# Side-chain substitutions in a nanobody against an XRE-family transcriptional regulator

The nanobody covered a surface of the target, an XRE-family transcriptional regulator, made up of helices and adjoining loops. Arginines and a lysine gave this patch a largely basic character, with a histidine, threonines and small nonpolar residues among them.

Target sequence: MEDVAAIGAGIRRARKDAGITQRTLADLTGTSPRTIHAIETGTGNPSLATVVAAANAVGLHLRTADD

Starting nanobody: EVQLVESGGRLVRTGGSLRLSCAASGDIFSIVEMGWFRQAPGKEREVVAEIIVVGGAAWHADFVKGRFTISRDNAKNTVYLQMNSLKPEDTAVYYCAADEYDWYTFQYKHWGQGTQVTVSS

The two are predicted to dock like this:
């Protein structure tokens, strides 16, 4: 769950850097502000597709990485 | 009414370490996120690190990754910034900030008065 939380925090920071609200990001991705909040806090169980859409909307691209 | 009080800022030498603390009090139930910002003389205030209250997800700016770590003590409503491998360019006033659950804003609502960190050569 560390990666879920880290992805959420990254999306939240990128959204703030872009100067948009959770409401606006929800509108841009076709979801609800409650869902955006859940993504950004690493809570709930949002679909991977929804998480990726939120990341892309704020200029992030999710990748797998080797440890 | 939320009050944030920073402490721990002082003069340290290059390569040294320092831990900042920020105690939150008052009507804290609505706080979703806390963070550390800094402002050096003549520069704009910049985000250093952020932490989500529920779940503890943390974010760190690239210029401090591997050196600074944000953490939170839920029982004390206190957020910390552990600062290692300090450089002169880390010299700044460090501010604690807190944000509420609000779908319609993107800026932190509550700010502390700041604590001075000075890193000497």
């Amino acid at each position: 769950m560390e990666d879920v939380a880290a992805i959420g925090a990254g999306i939240r920071r990128a959204r703030k850097d872009a100067g948009i609200t959770q409401r606006t990001l929800a509108d841009l991705t076709g979801t609800s502000p409650r869902t955006i909040h859940a993504i950004e806090t690493g809570t709930g169980n949002p679909s991977l597709a929804t998480v990726v859409a939120a990341a892309n909307a704020v200029g992030l691209h999710l990748r797998t990485a080797d440890d | 009414e939320v009050q944030l009080v920073e402490s721990g800022g002082r003069l340290v030498r290059t390569g040294g370490s320092l831990r900042l603390s920020c105690a939150a009090s008052g009507d804290i139930f609505s706080i979703v996120e806390m963070g550390w910002f800094r402002q050096a003389p003549g520069k704009e205030r910049e985000v250093v690190a952020e932490i989500i209250v529920v779940g503890g997800a943390a974010w760190h700016a690239d210029f401090v990754k591997g050196r600074f770590t944000i953490s939170r003590d839920n029982a004390k409503n206190t957020v910390y910034l552990q600062m290692n491998s300090l450089k002169p360019e880390d010299t700044a006033v460090y501010y604690c900030a807190a944000d509420e659950y609000d779908w319609y804003t993107f800026q932190y609502k509550h700010w502390g008065q700041g604590t001075q960190v000075t890193v000497s050569s």

Structures and binding changes alike came from a predictive model, not from measurement. Residues are numbered sequentially along each chain, without an antibody scheme. Every substitution was in the nanobody, and each variant was built on and compared with the reference, the best design up to that point.

## Y101->R

Y101, in CDR3, rested against target H37. With arginine in its place, predicted binding was sharply reduced, and the model could not place the nanobody reliably. Losing the ring and bringing a positive charge near target R34 may both have contributed.

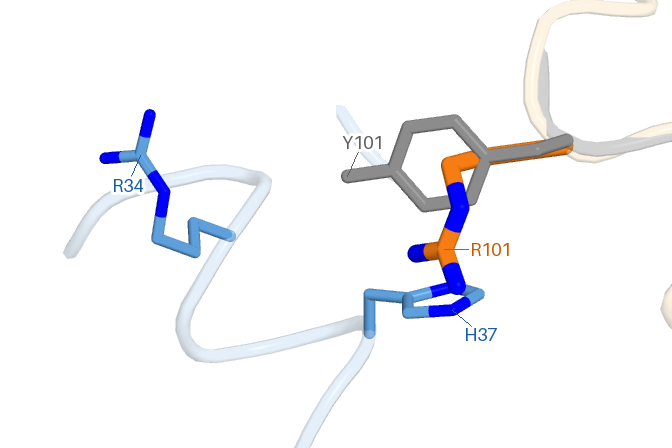
Y101->R laid onto the reference pose beside target R34 and H37, with the old side chain gray, the new one orange and target residues blue. Dashes in these pictures mark polar contacts in a single prediction; the text goes by what most predictions agree on, which may be fewer bonds.

## A57->L + W59->E + F106->D

In CDR2, A57 touched target A5 and W59 lay on target A9 and R13, while F106 in CDR3 covered target K16, G19 and I20. The variant was far less likely to bind, by the model, and had no dependable pose. Charges at two packing positions were a plausible cause, although the substitutions could not be judged separately.

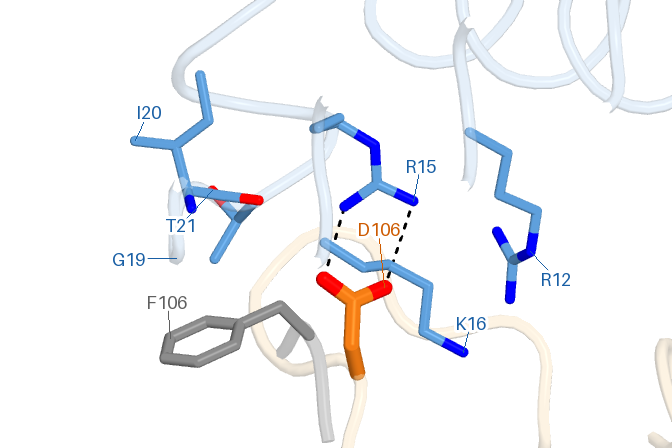
F106->D with target R12, R15, K16, G19, I20 and T21.

## D102->R

D102 in CDR3 only grazed target Q22. The modelled interaction became much weaker with arginine, leaving the binding geometry uncertain. So slight a contact did not explain the loss; the charge reversal may have been unfavorable near a basic surface, or may have reshaped the loop.

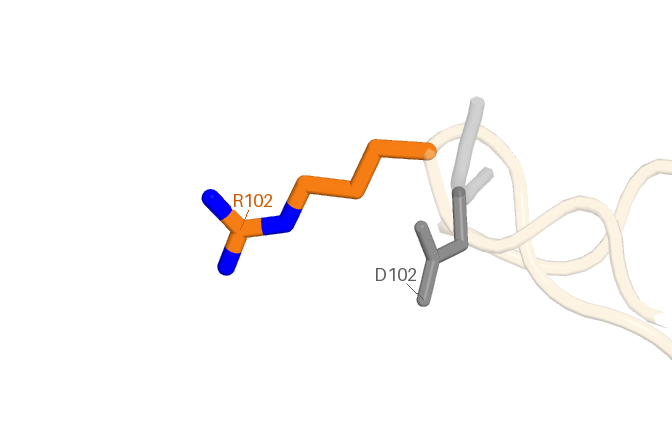
D102->R, with no target residue near enough to be drawn.

## F106->L

The ring of F106 lay over target K16, G19 and I20, where a helix gives way to a loop. Leucine left predicted binding essentially unchanged and was not kept. It met target G19, I20 and T21, suggesting that this site did not require an aromatic ring.

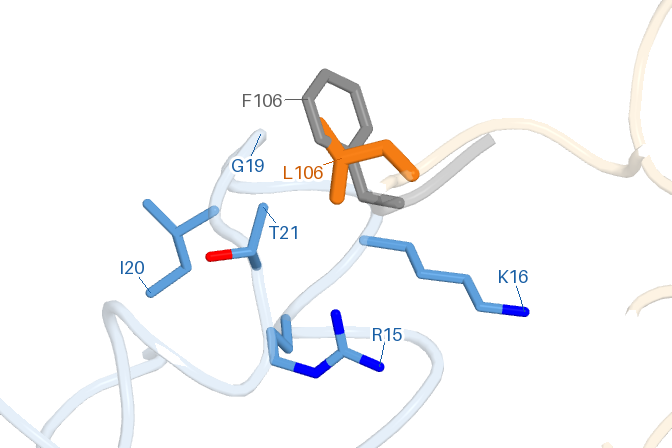
F106->L with target R15, K16, G19, I20 and T21.

## F106->V

The same phenylalanine, on target K16, G19 and I20, was exchanged for valine. Predicted binding improved, and this variant became the reference. V106 held all three contacts and added target T21. A compact, branched side chain probably fitted the loop more closely.

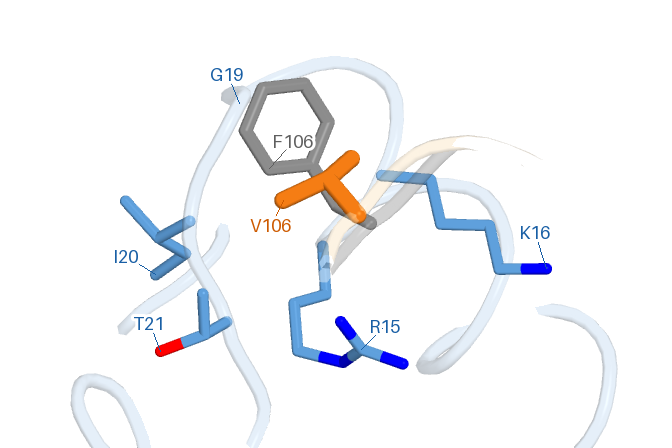
F106->V with target R15, K16, G19, I20 and T21.

## D99->Q

D99 in CDR3 formed salt bridges with target R12 and K16. The glutamine variant scored about level with the reference, which kept its aspartate. Q99 had no persistent partner on the target, so the bridges may have contributed little net benefit, as can happen when pairing charges must shed water.

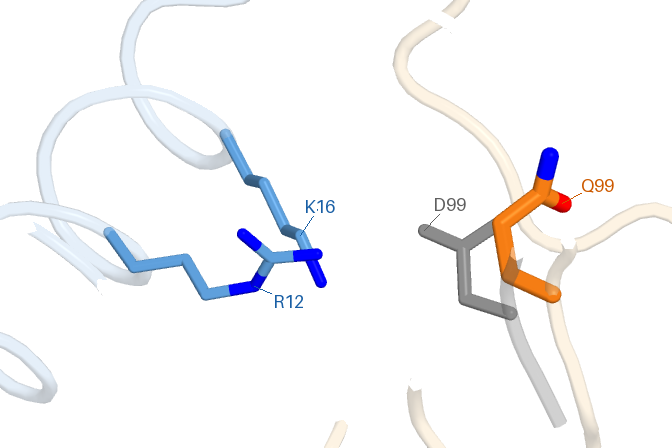
D99->Q with target R12 and K16.

## A57->N

The methyl group of A57 sat against target A5. Asparagine reduced predicted binding, and no trustworthy complex emerged. A larger, polar amide was probably a poor match for this small nonpolar contact.

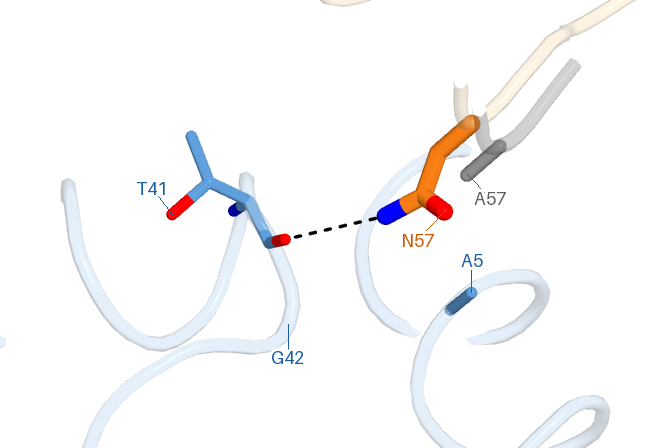
A57->N with target A5, T41 and G42.

## Y104->M

Y104 in CDR3 leaned on target R23. With methionine the modelled interaction was about as strong, and the reference stood. M104 also lay against that arginine, which implied that either a ring or a flexible nonpolar chain could supply the packing.

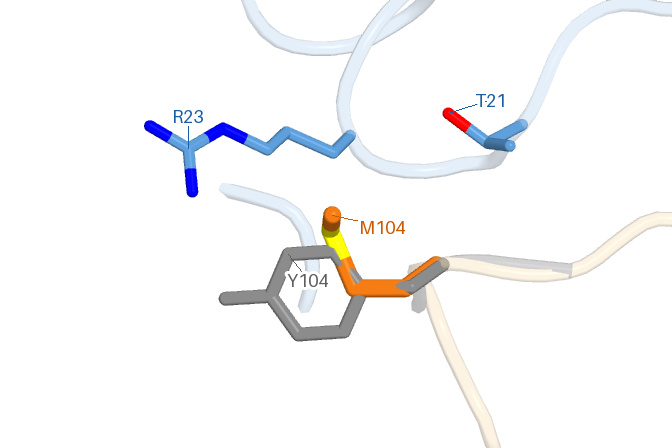
Y104->M with target T21 and R23.

## E50->S + W103->E + V106->W

E50 in CDR2 made a salt bridge with target R13. In CDR3, W103 touched target P33 and shared backbone hydrogen bonds with target Q22 and R23, while V106 covered target K16, G19, I20 and T21. The combination scored above the reference and replaced it.

S50 scarcely reached target R13. E103 kept the contact with target P33 and the backbone bond to R23, and added packing and a salt bridge with R23 and a backbone hydrogen bond to target T21. W106 retained valine's partners and formed a backbone hydrogen bond to target K16. Elsewhere, binder E33 switched its salt bridge from target K16 to R13, binder Y101 reached target R34, and binder Y108 hydrogen-bonded to target R13. The new charge pair at E103 was a plausible source of the gain, but was never tested alone.

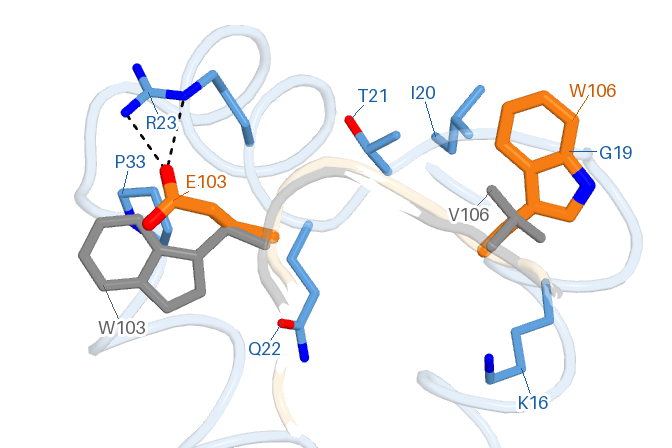
V106->W and W103->E with target K16, G19, I20, T21, Q22, R23 and P33.

## W106->V

W106 spanned target K16, G19, I20 and T21, with a backbone hydrogen bond to that lysine. Returning to valine strengthened the modelled interaction, giving a new reference that still carried S50 and E103. V106 preserved all those contacts, although binder E33 lost its bridge to target R13. The bulky ring was apparently unnecessary, and the preceding gain probably came from one or both of the other substitutions.

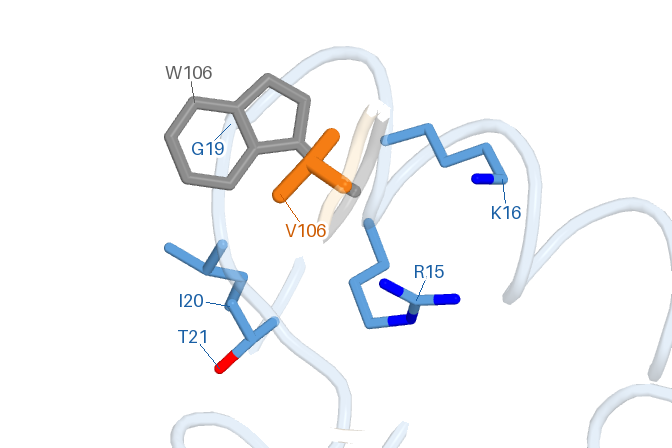
W106->V with target R15, K16, G19, I20 and T21.

## I52->V + W59->L + Y108->R

In CDR2, I52 contacted target T41 and W59 lay along target R13. Y108 in CDR3 hydrogen-bonded to target R13 and rested on K16. Predicted binding fell steeply, and the nanobody found no settled position. Removing both rings around target R13 while adding a positive charge could account for this, though the individual effects were unresolved.

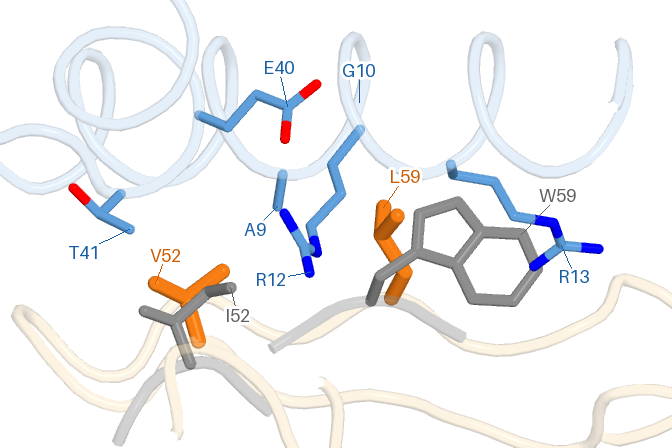
I52->V and W59->L with target A9, G10, R12, R13, E40 and T41.

## E33->R + D102->I + Y108->N

E33 in CDR1 packed and formed a salt bridge with target R12, D102 brushed target Q22, and Y108 engaged target R13 and K16. This variant scored far below the reference, without a credible docked structure. Together, the loss of two acids and the added arginine probably made the nanobody less compatible with the basic patch; losing the tyrosine may also have mattered.

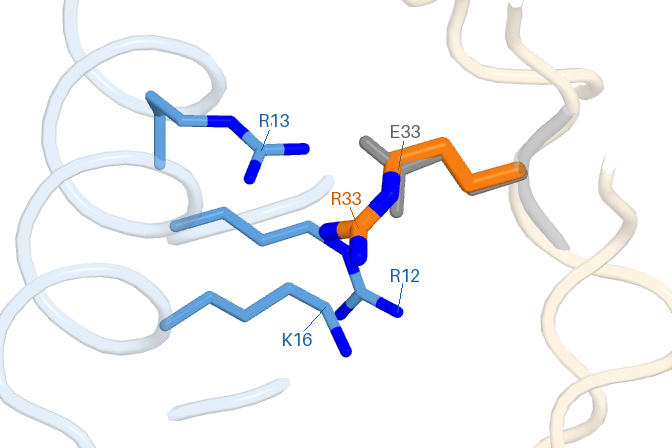
E33->R laid onto the reference pose, with target R12, R13 and K16.

## Y101->E

Y101 now lay against both R34 and H37 of the target. By the model, glutamate made the nanobody less likely to bind. E101 formed a salt bridge with target R12 and hydrogen bonds with target Q22 and H37, but also approached target E40. Repulsion between the acids and loss of the ring may have outweighed the new bonds.

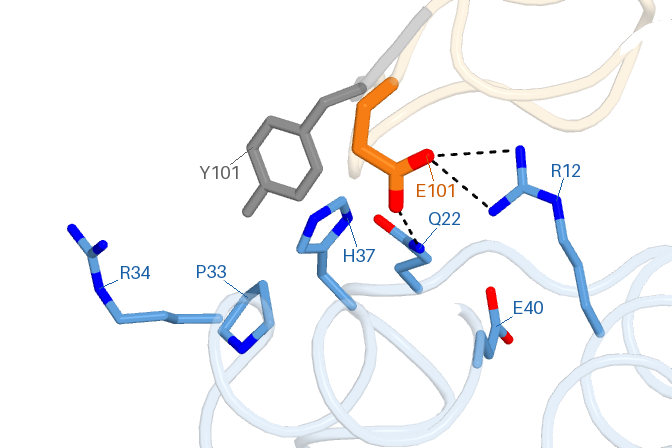
Y101->E with target R12, Q22, P33, R34, H37 and E40.

## V54->Y + W59->Q + T105->L

V54 in CDR2 skimmed target T41 and T43, W59 rested on target R13, and T105 in CDR3 lightly touched target R15 and T21. The modelled interaction weakened. Y54 found no lasting contact, L105 stayed marginal, and Q59 packed against target A9, while binder S50 gained a hydrogen bond to target R13. Loss of the broad tryptophan face was a likely cause, though not an isolated one.

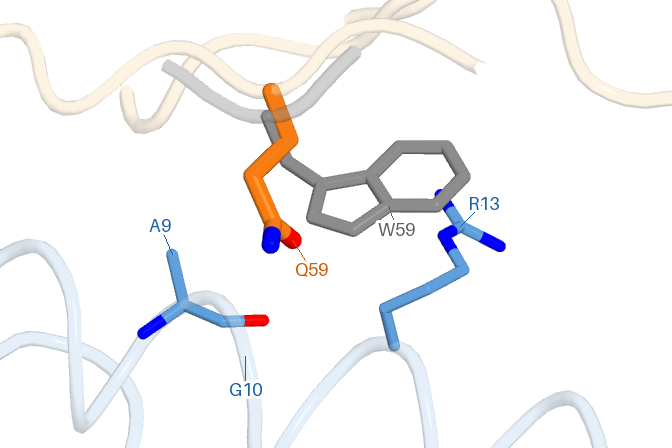
W59->Q with target A9, G10 and R13.

## Y101->A

Alanine removed the ring that Y101 presented to target R34 and H37. Predicted binding was reduced. A101 made only glancing contact with target H37. Because no charge was introduced, this result suggested that the tyrosine's packing had value of its own.

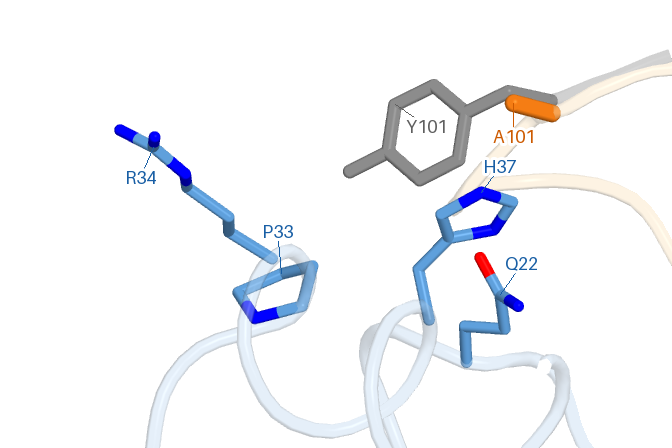
Y101->A with target Q22, P33, R34 and H37.

## Y108->Q

Y108 hydrogen-bonded to target R13 and packed against target K16. The glutamine variant scored below the reference. Q108 hardly reached either residue, and binder V106 lost its backbone bond to target K16, although binder E33 gained a salt bridge with that lysine. The amide apparently lacked tyrosine's reach and flat surface.

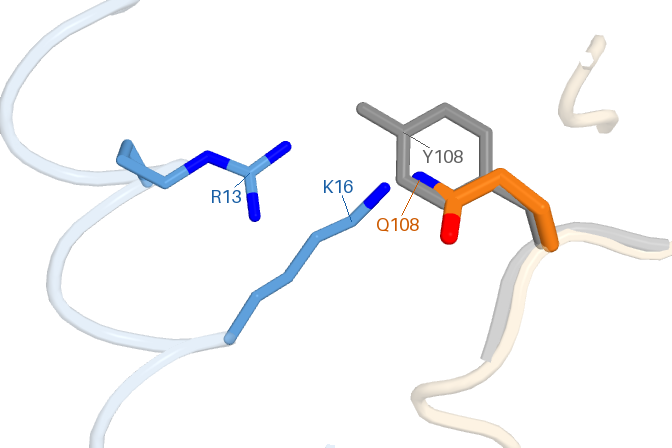
Y108->Q with target R13 and K16.

## W59->E + D99->I + V106->Y

W59 lay on target R13, D99 paired with target R12 and K16, and V106 fitted against target K16 and the adjoining loop. The model rated binding much less likely and gave no reliable arrangement. Lost aromatic packing, a nonpolar residue beside two charges and extra bulk at the loop could each have played a part.

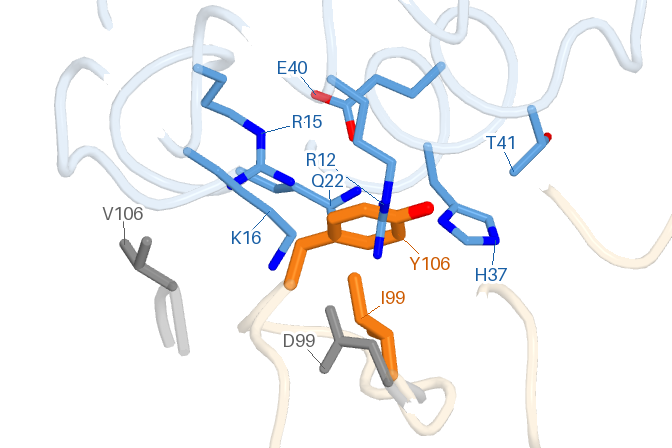
V106->Y and D99->I laid onto the reference pose, with target R12, R15, K16, Q22, H37, E40 and T41.

## G55->N

G55 in CDR2 had no consistent contact with the target. Asparagine improved predicted binding and was carried into the reference. N55 packed against target A5 and hydrogen-bonded to the backbone of target T41, and binder E33 regained its bridge to target R13. The side chain probably helped by extending the interface without displacing existing contacts.

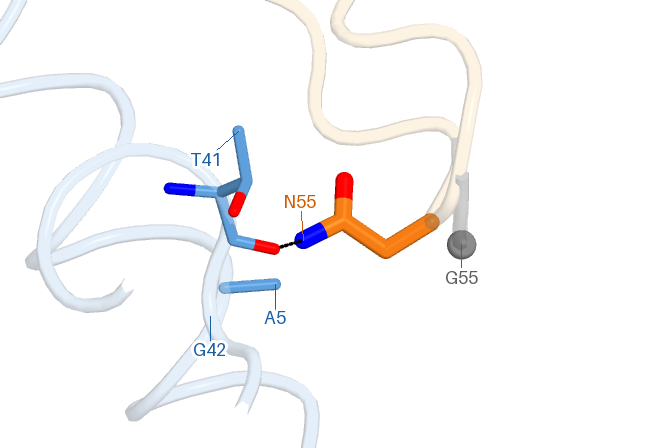
G55->N with target A5, T41 and G42.

## E33->D + D99->S + Y101->L

E33 formed salt bridges with target R12 and R13, D99 did so with target R12 and K16, and Y101 lay on target R34 and H37. The modelled interaction grew weaker. D33 reached only target R12, S99 exchanged its salt bridges for hydrogen bonds, and L101 kept only target H37.

Binder V32 and E100 gained contacts with target R12, as did binder V54 with target T41, but V106 lost its backbone bond to target K16 and its packing on G19. The shorter side chains may collectively have shifted the fit, with no single one demonstrably responsible.

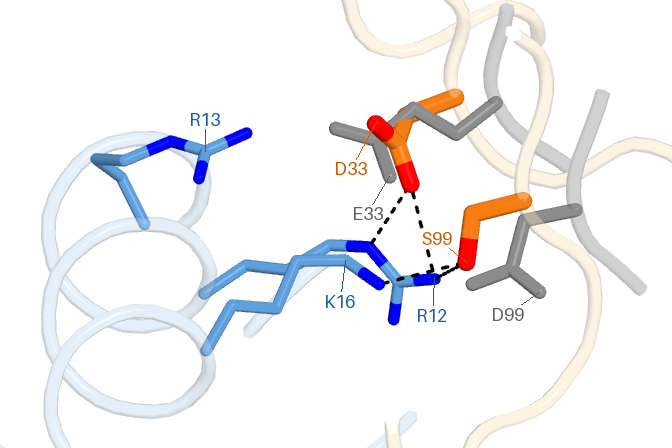
E33->D and D99->S with target R12, R13 and K16.

## The highest-ranked design

The G55->N variant ranked highest overall. It differed from the start by E50->S + G55->N + W103->E + F106->V, its predicted binding was greatly improved, and its interface was modelled with confidence.

Its sequence: EVQLVESGGRLVRTGGSLRLSCAASGDIFSIVEMGWFRQAPGKEREVVASIIVVNGAAWHADFVKGRFTISRDNAKNTVYLQMNSLKPEDTAVYYCAADEYDEYTVQYKHWGQGTQVTVSS

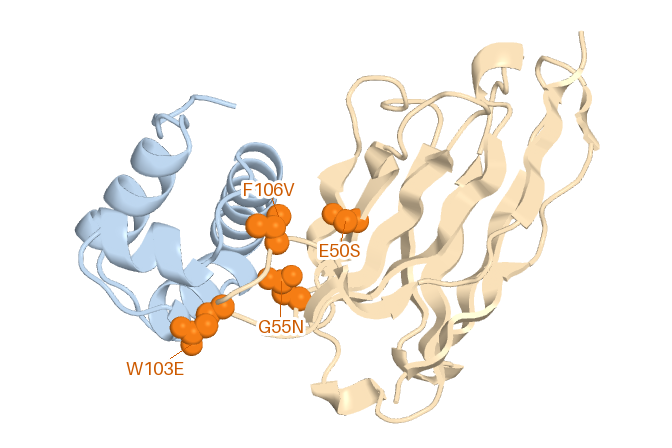
The whole final complex, with the target pale blue, the nanobody pale orange and the side chains that differ from the start as orange spheres.

## What the target wants from a binder

The predictions favored acids and aromatic rings against the target's basic side chains. Binder E33 paired with target R12 and R13, and binder E103 with target R23; the benefit of E103 was not separated from that of S50. Tyrosine was preferred at binder position 101, against target R34 and H37, and at 108, against target R13 and K16. Binder W59 on target R13 also appeared useful, though it was changed only in combinations.

Compact side chains were favored elsewhere on the binder: valine at 106 against the target's G19 to T21 loop, alanine at 57 against target A5, and asparagine at 55 to reach the backbone of target T41. Binder positions 99 and 104 were more tolerant, accepting glutamine and methionine respectively.

The predictions argued against arginine at binder positions 101 and 102, replacing the tyrosines at 101 and 108, a polar amide at 57, and large rings at 106. They also cautioned against adding acids indiscriminately: even on this basic surface, a glutamate that replaced a ring and approached target E40 weakened the modelled interaction.